A methionine, greasy and flexible, sits partway along a helix crowded with charged side chains in 2,3,4,5-tetrahydropyridine-2,6-dicarboxylate N-acetyltransferase. That helix and the surface beside it are the target for an antibody Fv. All structures and effects described here come from computation, and none from experiment.

Target sequence: MTERPLITAVGGKRPEVAESAFAAPTSVVVGEVVMAPGSSVWYHAVLRADCGPIVLGADSNIQDNCTVHVDPGFPVTVGERVSVGHNAVLHGCTVEDDVLVGMGATVLNGAHIGAGSLIAAQALVPQGMRVPPGSLVAGVPARVRRELTEEEREGIKVNAAMYRDLARAHREAHAGGA

Starting antibody: VH: QVQLVQSGAEVKKPGSSVKVSCKASGGSDDLLAFSWVRQAPGQGLEWMGSIDFESGTANYAQKFQGRVTITADESTSTAYMELSSLRSEDTAVYYCAREVSRVFFHWGQGTLVTVSS VL: DIQMTQSPSSVSASVGDRVTITCRASQGILSYLNWYQQKPGKAPKLLIYASRDLRSGVPSRFSGSGSGTDFTLTISSLQPEDFATYYCQQIFYGLTFGQGTKVEIK

Folding the sequences together gives this model.
């Protein structure tokens, strides 16, 4: 494929993409975005930092068809080793290290997801919700359901490690072709 | 923390079936996935199949397709493995293991199944 | 199916020795490889996932490396409790174990 990610400035601010980071063809990364080393943004995902910053920490992945957007006063910060599942929406929120955001979940302005937490598929995390570290969060609207076990917390790290290696493979595949 | 307790040893005749249970207790009550692995005497580990509790979907190693059935009862936190048309080479210790992201963090104590005429 | 071949089948070693076990995949599996330890009469125990990441509580004398097709488990200074059989496991397509490597007292 000859397609390239759309990586462009808006409002005088341009994305900073680390050398080892991967933005898939068909992805969109615009404005004040930082993609740290080992981070990845997958096919048809959109990171649009046109009225505030988006930070994607090391070894974190934003999977296919995700939307990440901000509002004035509501930046998006994603920590390290975070996995954001297919079709998820992150809007003006903070996601700490070692979090898994389930596919199709929505995390709204001012929400704060504590480290090592799991947001279940299709959960709706309402504005301003503060999730303690190591929580399982589910539902519409989402509630904290329980603490994760140590093994469940380690499984989140396994998932991030697998995506880091998968991102390297996809980056190499596209580097070999036009 | 999480403890997997399997049903007791069994002695079976060729051509019969065996059903081994694996009950999770301690720690979290939510069960995500289980795998079944067997080990013949003096031999290595052999994956048989797995089940995802949320979807109810089981996957089987090709070698066991058609002979093994893996099921789960979410209400009792128990996984089951049934192996049919038993042969002497099915004599083994059968382990259940709890999967998280395809990694086997906890294993049951094992169930010896002896197939003899 | 992806075949996993371990080498050596067994190794005789003394306490304090450096032990290296290799695992070769029949096709590329990225870093989708785990290592387990098994003592006689006991269930296997996870040591390493994702080729090189230690499970919480595993001593630092254990290390893993490799990607693609060639993987290594190293025990830097063998201890009495490390005499066991070690298995690699790929999780890239399906699930397969290597045949095992037995670490014995010399």
């Amino acid at each position: 494929m000859t397609e390239r990610p759309l990586i462009t400035a808006v409002g005088g601010k341009r994305p900073e993409v680390a050398e080892s980071a991967f933005a898939a063809p068909t992805s969109v990364v615009v404005g004040e975005v930082v993609m740290a080393p080992g981070s990845s943004v997958w096919y048809h995902a959109v990171l649009r930092a046109d009225c505030g910053p988006i930070v994607l920490g090391a070894d974190s992945n934003i999977q296919d068809n995700c939307t990440v957007h901000v509002d004035p006063g509501f930046p998006v910060t994603v920590g390290e080793r975070v996995s954001v599942g297919h079709n998820a929406v992150l809007h003006g929120c903070t996601v700490e290290d070692d979090v898994l955001v389930g596919m199709g979940a929505t995390v709204l302005n001012g929400a704060h997801i504590g480290a090592g937490s799991l947001i279940a598929a299709q959960a709706l995390v309402p504005q301003g919700m503060r999730v303690p570290p190591g929580s399982l969060v589910a539902g519409v609207p989402a509630r904290v359901r329980r603490e994760l076990t140590e093994e469940e917390r380690e499984g989140i790290k396994v998932n991030a490690a697998m995506y880091r290696d998968l991102a390297r493979a996809h980056r190499e595949a596209h580097a070999g072709g036009a | 923390q999480v403890q997997l307790v399997q049903s007791g040893a069994e002695v079976k005749k060729p051509g019969s079936s065996v059903k081994v249970s694996c009950k999770a207790s301690g720690g979290s009550d939510d069960l995500l996935a289980f795998s079944w692995v067997r080990q013949a005497p003096g031999q290595g580990l052999e994956w048989m199949g797995s089940i995802d509790f949320e979807s109810g979907t089981a996957n089987y190693a090709q070698k066991f397709q058609g002979r093994v059935t893996i099921t789960a009862d979410e209400s009792t936190s128990t996984a089951y493995m049934e192996l049919s048309s038993l042969r002497s080479e099915d004599t083994a210790v059968y382990y259940c293991a709890r999967e998280v992201s395809r990694v086997f963090f906890h294993w049951g104590q094992g169930t010896l199944v002896t197939v003899s005429s | 199916d992806i075949q996993m071949t371990q080498s050596p089948s067994s190794v005789s070693a003394s306490v304090g020795d450096r032990v290296t076990i290799t695992c070769r995949a029949s096709q590329g599996i990225l870093s989708y490889l785990n290592w387990y330890q098994q003592k006689p009469g006991k269930a296997p125990k996870l040591l390493i996932y994702a080729s090189r990441d230690l499970r919480s509580g595993v001593p630092s004398r254990f290390s893993g490396s490799g990607s693609g097709t060639d993987f290594t488990l190293t025990i830097s200074s063998l201890q009495p409790e490390d005499f066991a059989t070690y298995y690699c496991q790929q999780i890239f397509y399906g699930l397969t174990f290597g045949q095992g490597t037995k670490v014995e007292i010399k």

Antibody residues carry H: or L: for the heavy or light chain, numbered sequentially along each, and target residues have no prefix. At the start, the light chain covers the methionine, Met162, while CDR-H3 lies along the helix from Glu151 to Val158 and CDR-H1 reaches Arg146 on a nearby strand. Each variant is compared with the working design, the best one so far.

The first mutation, H:D30E, is predicted to be deleterious. H:Asp30 in CDR-H1 forms a salt bridge with Arg146, whereas the longer glutamate pairs with Arg145. The charge is unchanged, so reach and choice of partner seem to matter.

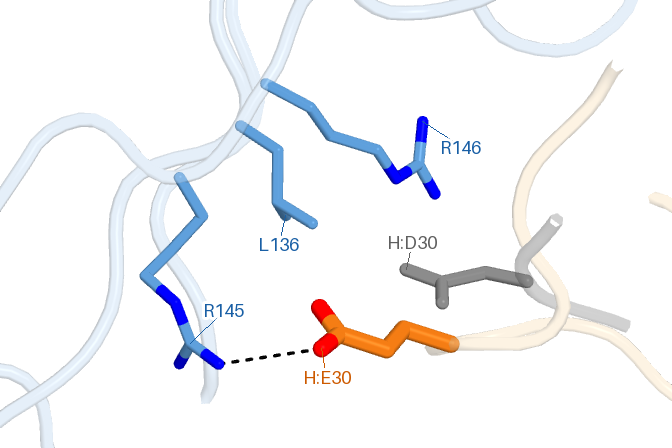
H:D30E near Leu136, Arg145 and Arg146, with the old side chain in gray, the new one in orange and target residues in blue. In every panel, a dashed line is a polar contact in that particular model; some don't hold up in repeat predictions, and the text doesn't count them.

With H:V100R in CDR-H3, computed binding goes down sharply. The valine rests against Gly155, and with arginine the complex cannot be placed reliably. Glycine lets a neighbor come close to the helix backbone, where a long, charged side chain may be hard to accommodate.

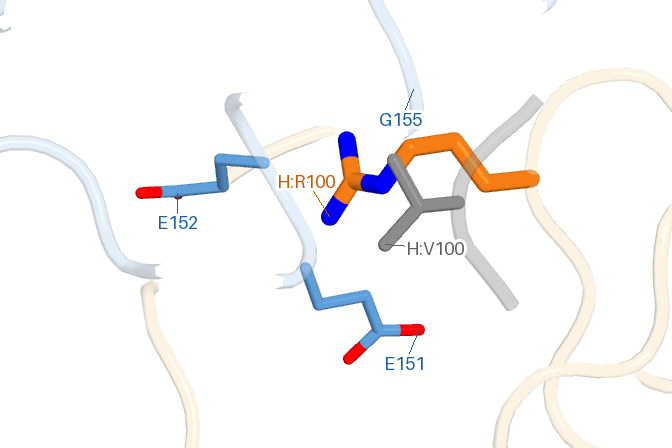
H:V100R beside Glu151, Glu152 and Gly155.

H:D30G lowers computed binding. Glycine has no side chain to pair with Arg146, and the pose becomes uncertain. Together with the glutamate result, this suggests that aspartate supplies both the charge and the length that suit this spot.

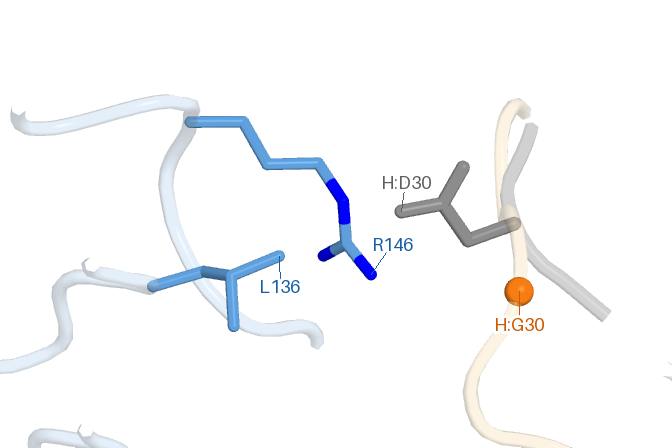
H:D30G near Leu136 and Arg146, with the variant overlaid on the earlier design's pose.

Next comes H:F105K, which is predicted to be strongly deleterious. H:Phe105 in CDR-H3 lies across Glu151, Glu154 and Val158. Lysine might look like a natural partner for the glutamates, but it yields no dependable pose. Glutamate has a hydrocarbon stem as well as a charge, and the ring probably makes use of those stems.

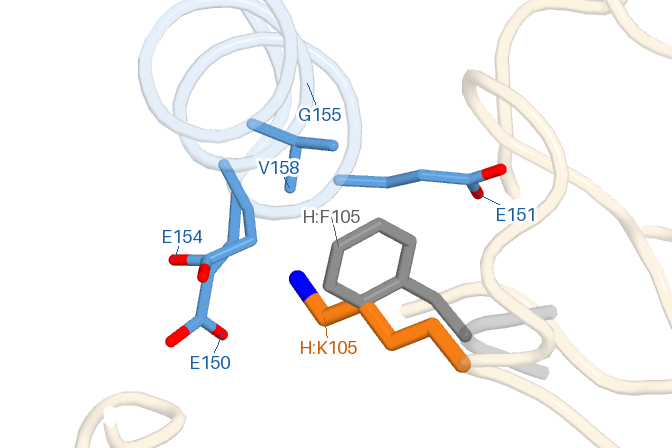
H:F105K with Glu150, Glu151, Glu154, Gly155 and Val158.

In CDR-L1, L:Y32N sends computed binding far down. The tyrosine both presses against Met162 and hydrogen bonds to its backbone. Asparagine can make hydrogen bonds too, but it is much shorter and has no ring to cover the methionine, which may be why the model finds no convincing arrangement.

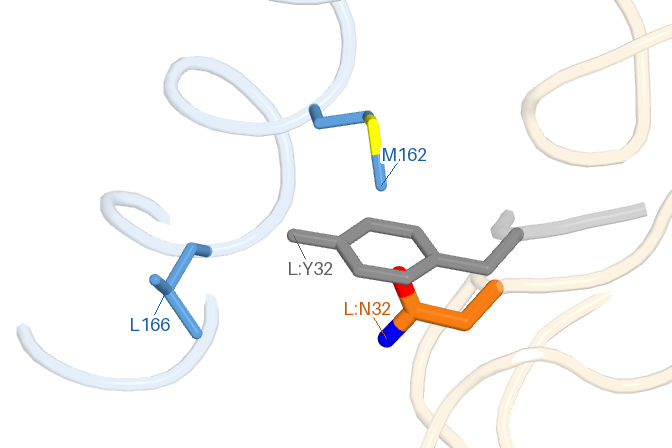
L:Y32N next to Met162 and Leu166.

H:F105M is also predicted to be highly deleterious. The ring's contacts along the helix give way to an uncertain pose, even though methionine is hydrophobic. A flexible chain apparently cannot stand in for a broad, flat surface.

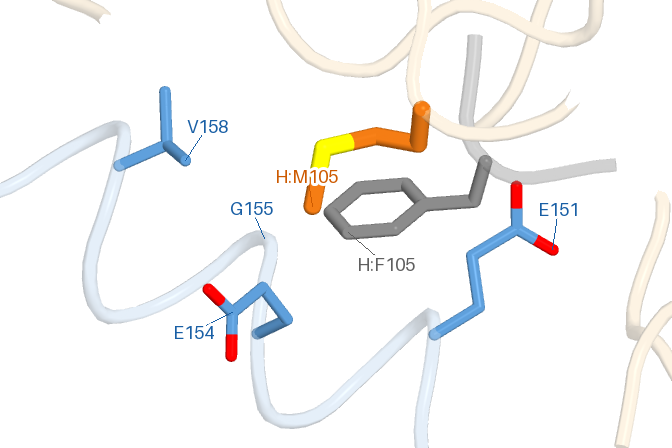
H:F105M facing Glu151, Glu154, Gly155 and Val158.

With H:S28I in CDR-H1, computed binding goes up substantially. Serine touches Arg146, and isoleucine keeps that contact while extending to Thr149. Its larger, branched side chain plausibly covers the arginine's stem and the threonine's methyl group.

Other contacts shift too. The framework residue L:Tyr49 now lies against Glu154 and hydrogen bonds to it, while H:Arg98 comes close to the like-charged Arg146, so the gain may not be entirely local. This variant becomes the working design.

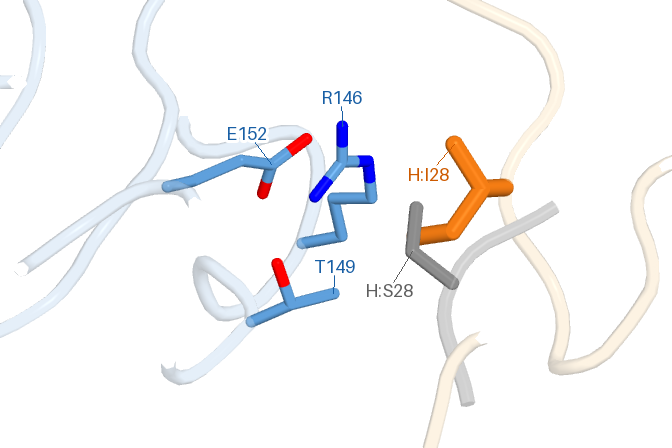
H:S28I with Arg146, Thr149 and Glu152.

A few residues along the same loop, H:L31F is predicted to be very deleterious. Leucine nestles against Leu118 and Leu136, and phenylalanine keeps both and adds Ala120. However, H:Ile28 loses Arg146 and Thr149, and H:Asp29 replaces H:Asp30 as the salt-bridge partner of Arg146. The bulkier ring seems to win its local contact by displacing the loop.

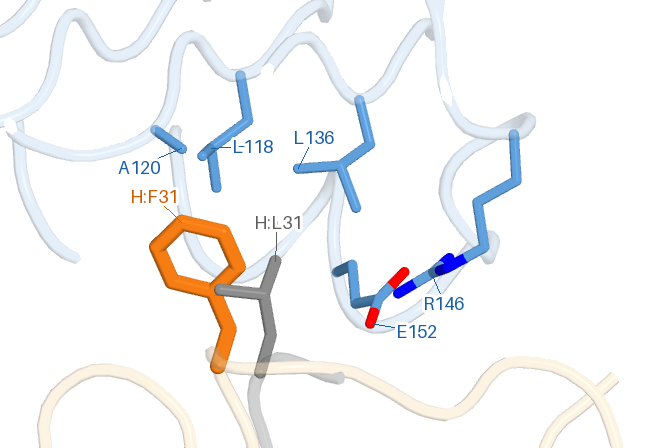
H:L31F among Leu118, Ala120, Leu136, Arg146 and Glu152.

Computed binding falls steeply with L:R55Q in CDR-L2. In the working design the arginine only grazes Glu154, as does the glutamine, so local contacts do not explain the drop. Removing a positive charge near an acidic patch may contribute. Farther away, H:Ile28 loses its contacts and H:Asp29 again takes over Arg146 from H:Asp30.

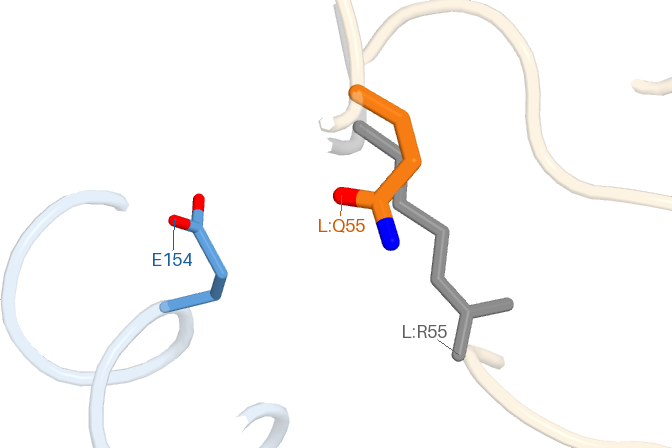
L:R55Q near Glu154.

H:L31I brings a large drop in computed binding. Isoleucine still touches Leu118 but no longer Leu136, and both the H:Ile28 packing and the H:Asp30 salt bridge disappear. Since a larger residue and an equal-sized one both unsettle the loop, leucine's particular shape appears to matter.

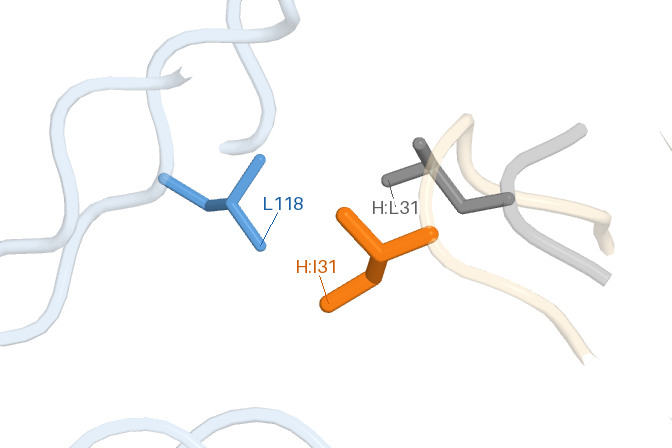
H:L31I beside Leu118, with the old binder overlaid on the new pose.

In CDR-L3, L:I91E is predicted to be severely deleterious. The isoleucine sits against Met162, and glutamate leaves the docking in doubt. A carboxylate pressed against methionine would probably give up water without gaining a charged partner.

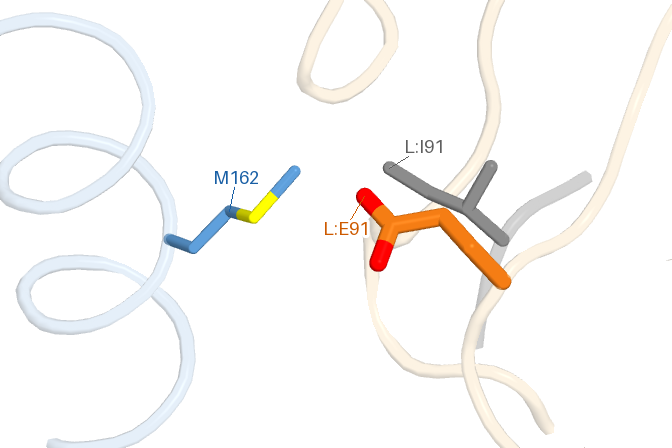
L:I91E next to Met162.

With H:R98Y in CDR-H3, computed binding goes down heavily. Arginine lies against Glu152 and forms a salt bridge with it, while tyrosine merely rests on Glu151. H:Ile28 also loses its contacts, and H:Ser101 its hydrogen bond to the Gly155 backbone. The Glu152 pairing seems worth more than any relief from having a positive charge near Arg146.

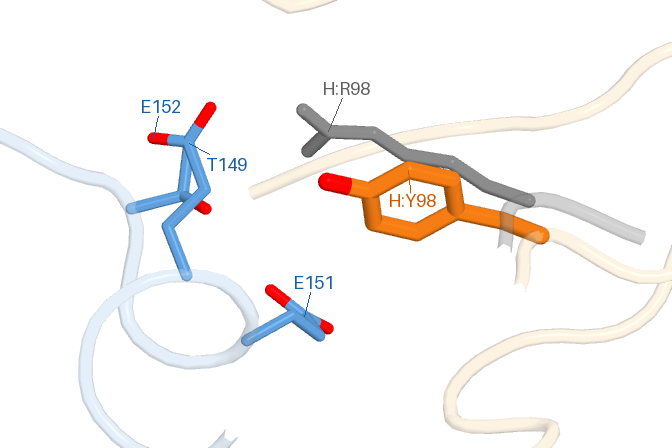
H:R98Y with Thr149, Glu151 and Glu152.

H:F105H cuts computed binding drastically. In the working design the phenylalanine covers Glu151, Glu154 and Gly155, and with histidine no trustworthy pose emerges. Histidine is aromatic but smaller and more polar. Taken with lysine and methionine, it suggests that this position needs a ring that is also nonpolar.

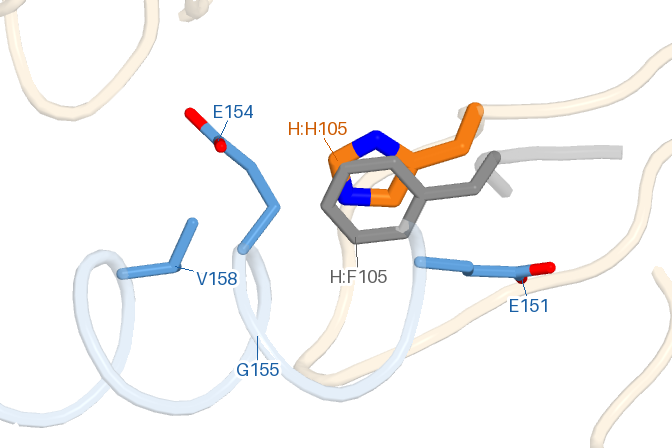
H:F105H facing Glu151, Glu154, Gly155 and Val158.

H:V100I is predicted to be beneficial. Valine in the working design touches Glu151, and isoleucine reaches Glu152 as well. Unlike arginine, it keeps valine's branched, uncharged character, and its extra carbon probably fills space against the glutamate stems. The mutation joins H:S28I in the working design.

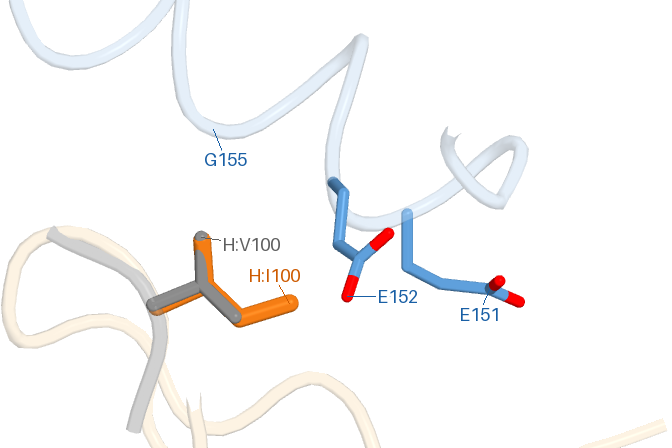
H:V100I beside Glu151, Glu152 and Gly155.

L:Y32F is predicted to be roughly neutral. Without the hydroxyl, the hydrogen bond to the Met162 backbone is gone, but the ring stays on Met162 and also touches Leu166. Elsewhere, L:Leu30 gains contact with Asp165 and L:Asp53 loses a salt bridge with Arg164. These changes may offset one another, and the contrast with asparagine points to the ring as the key feature. The working design keeps its tyrosine.

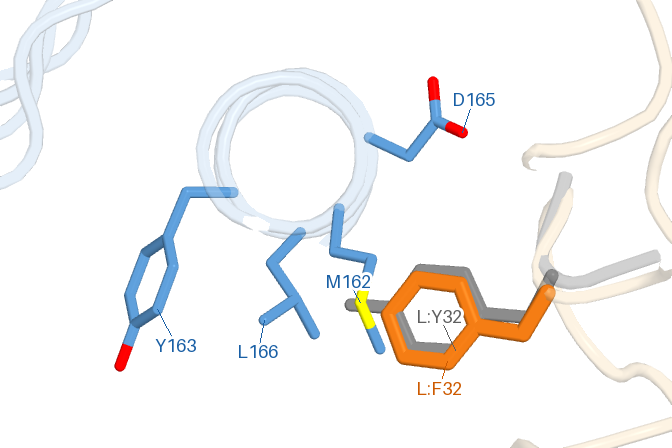
L:Y32F with Met162, Tyr163, Asp165 and Leu166.

The best design overall carries H:S28I and H:V100I. Its computed binding is far above that of the starting antibody, and its interface is modelled with confidence.

Final antibody: VH: QVQLVQSGAEVKKPGSSVKVSCKASGGIDDLLAFSWVRQAPGQGLEWMGSIDFESGTANYAQKFQGRVTITADESTSTAYMELSSLRSEDTAVYYCAREISRVFFHWGQGTLVTVSS VL: DIQMTQSPSSVSASVGDRVTITCRASQGILSYLNWYQQKPGKAPKLLIYASRDLRSGVPSRFSGSGSGTDFTLTISSLQPEDFATYYCQQIFYGLTFGQGTKVEIK

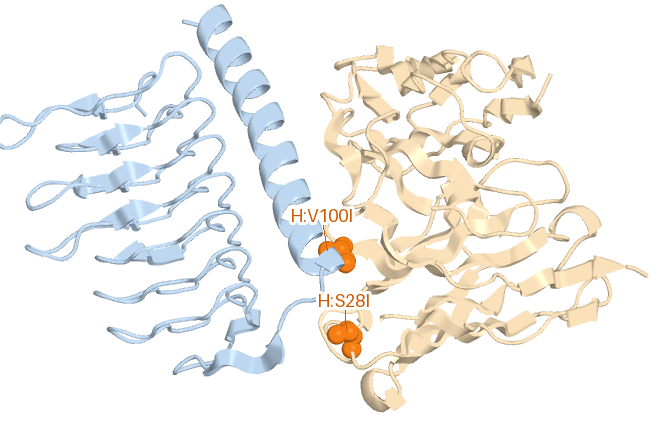
The whole final complex, with the target in pale blue, the antibody in pale orange and the side chains changed by H:S28I and H:V100I as orange spheres.

For this target, the predictions favor closely fitted nonpolar side chains, even against charged residues. Along the helix, that means phenylalanine at H:105 across Glu151, Glu154, Gly155 and Val158, and isoleucine at H:100 against Glu151 and Glu152. Around Met162, they favor an aromatic ring at L:32, either tyrosine or phenylalanine, and isoleucine at L:91. In CDR-H1, they favor isoleucine at H:28 over Arg146 and Thr149, and leucine at H:31 against Leu136.

Charges are favored where they have a well-placed partner: H:Asp30 with Arg146, H:Arg98 with Glu152, and L:Arg55, which pairs with Glu151 in the final model. The predictions argue against removing these charges, putting new ones into the packing positions H:100, H:105 and L:91, or reshaping H:31. Even conservative swaps deserve caution when they cost CDR-H1 its contacts with Arg146.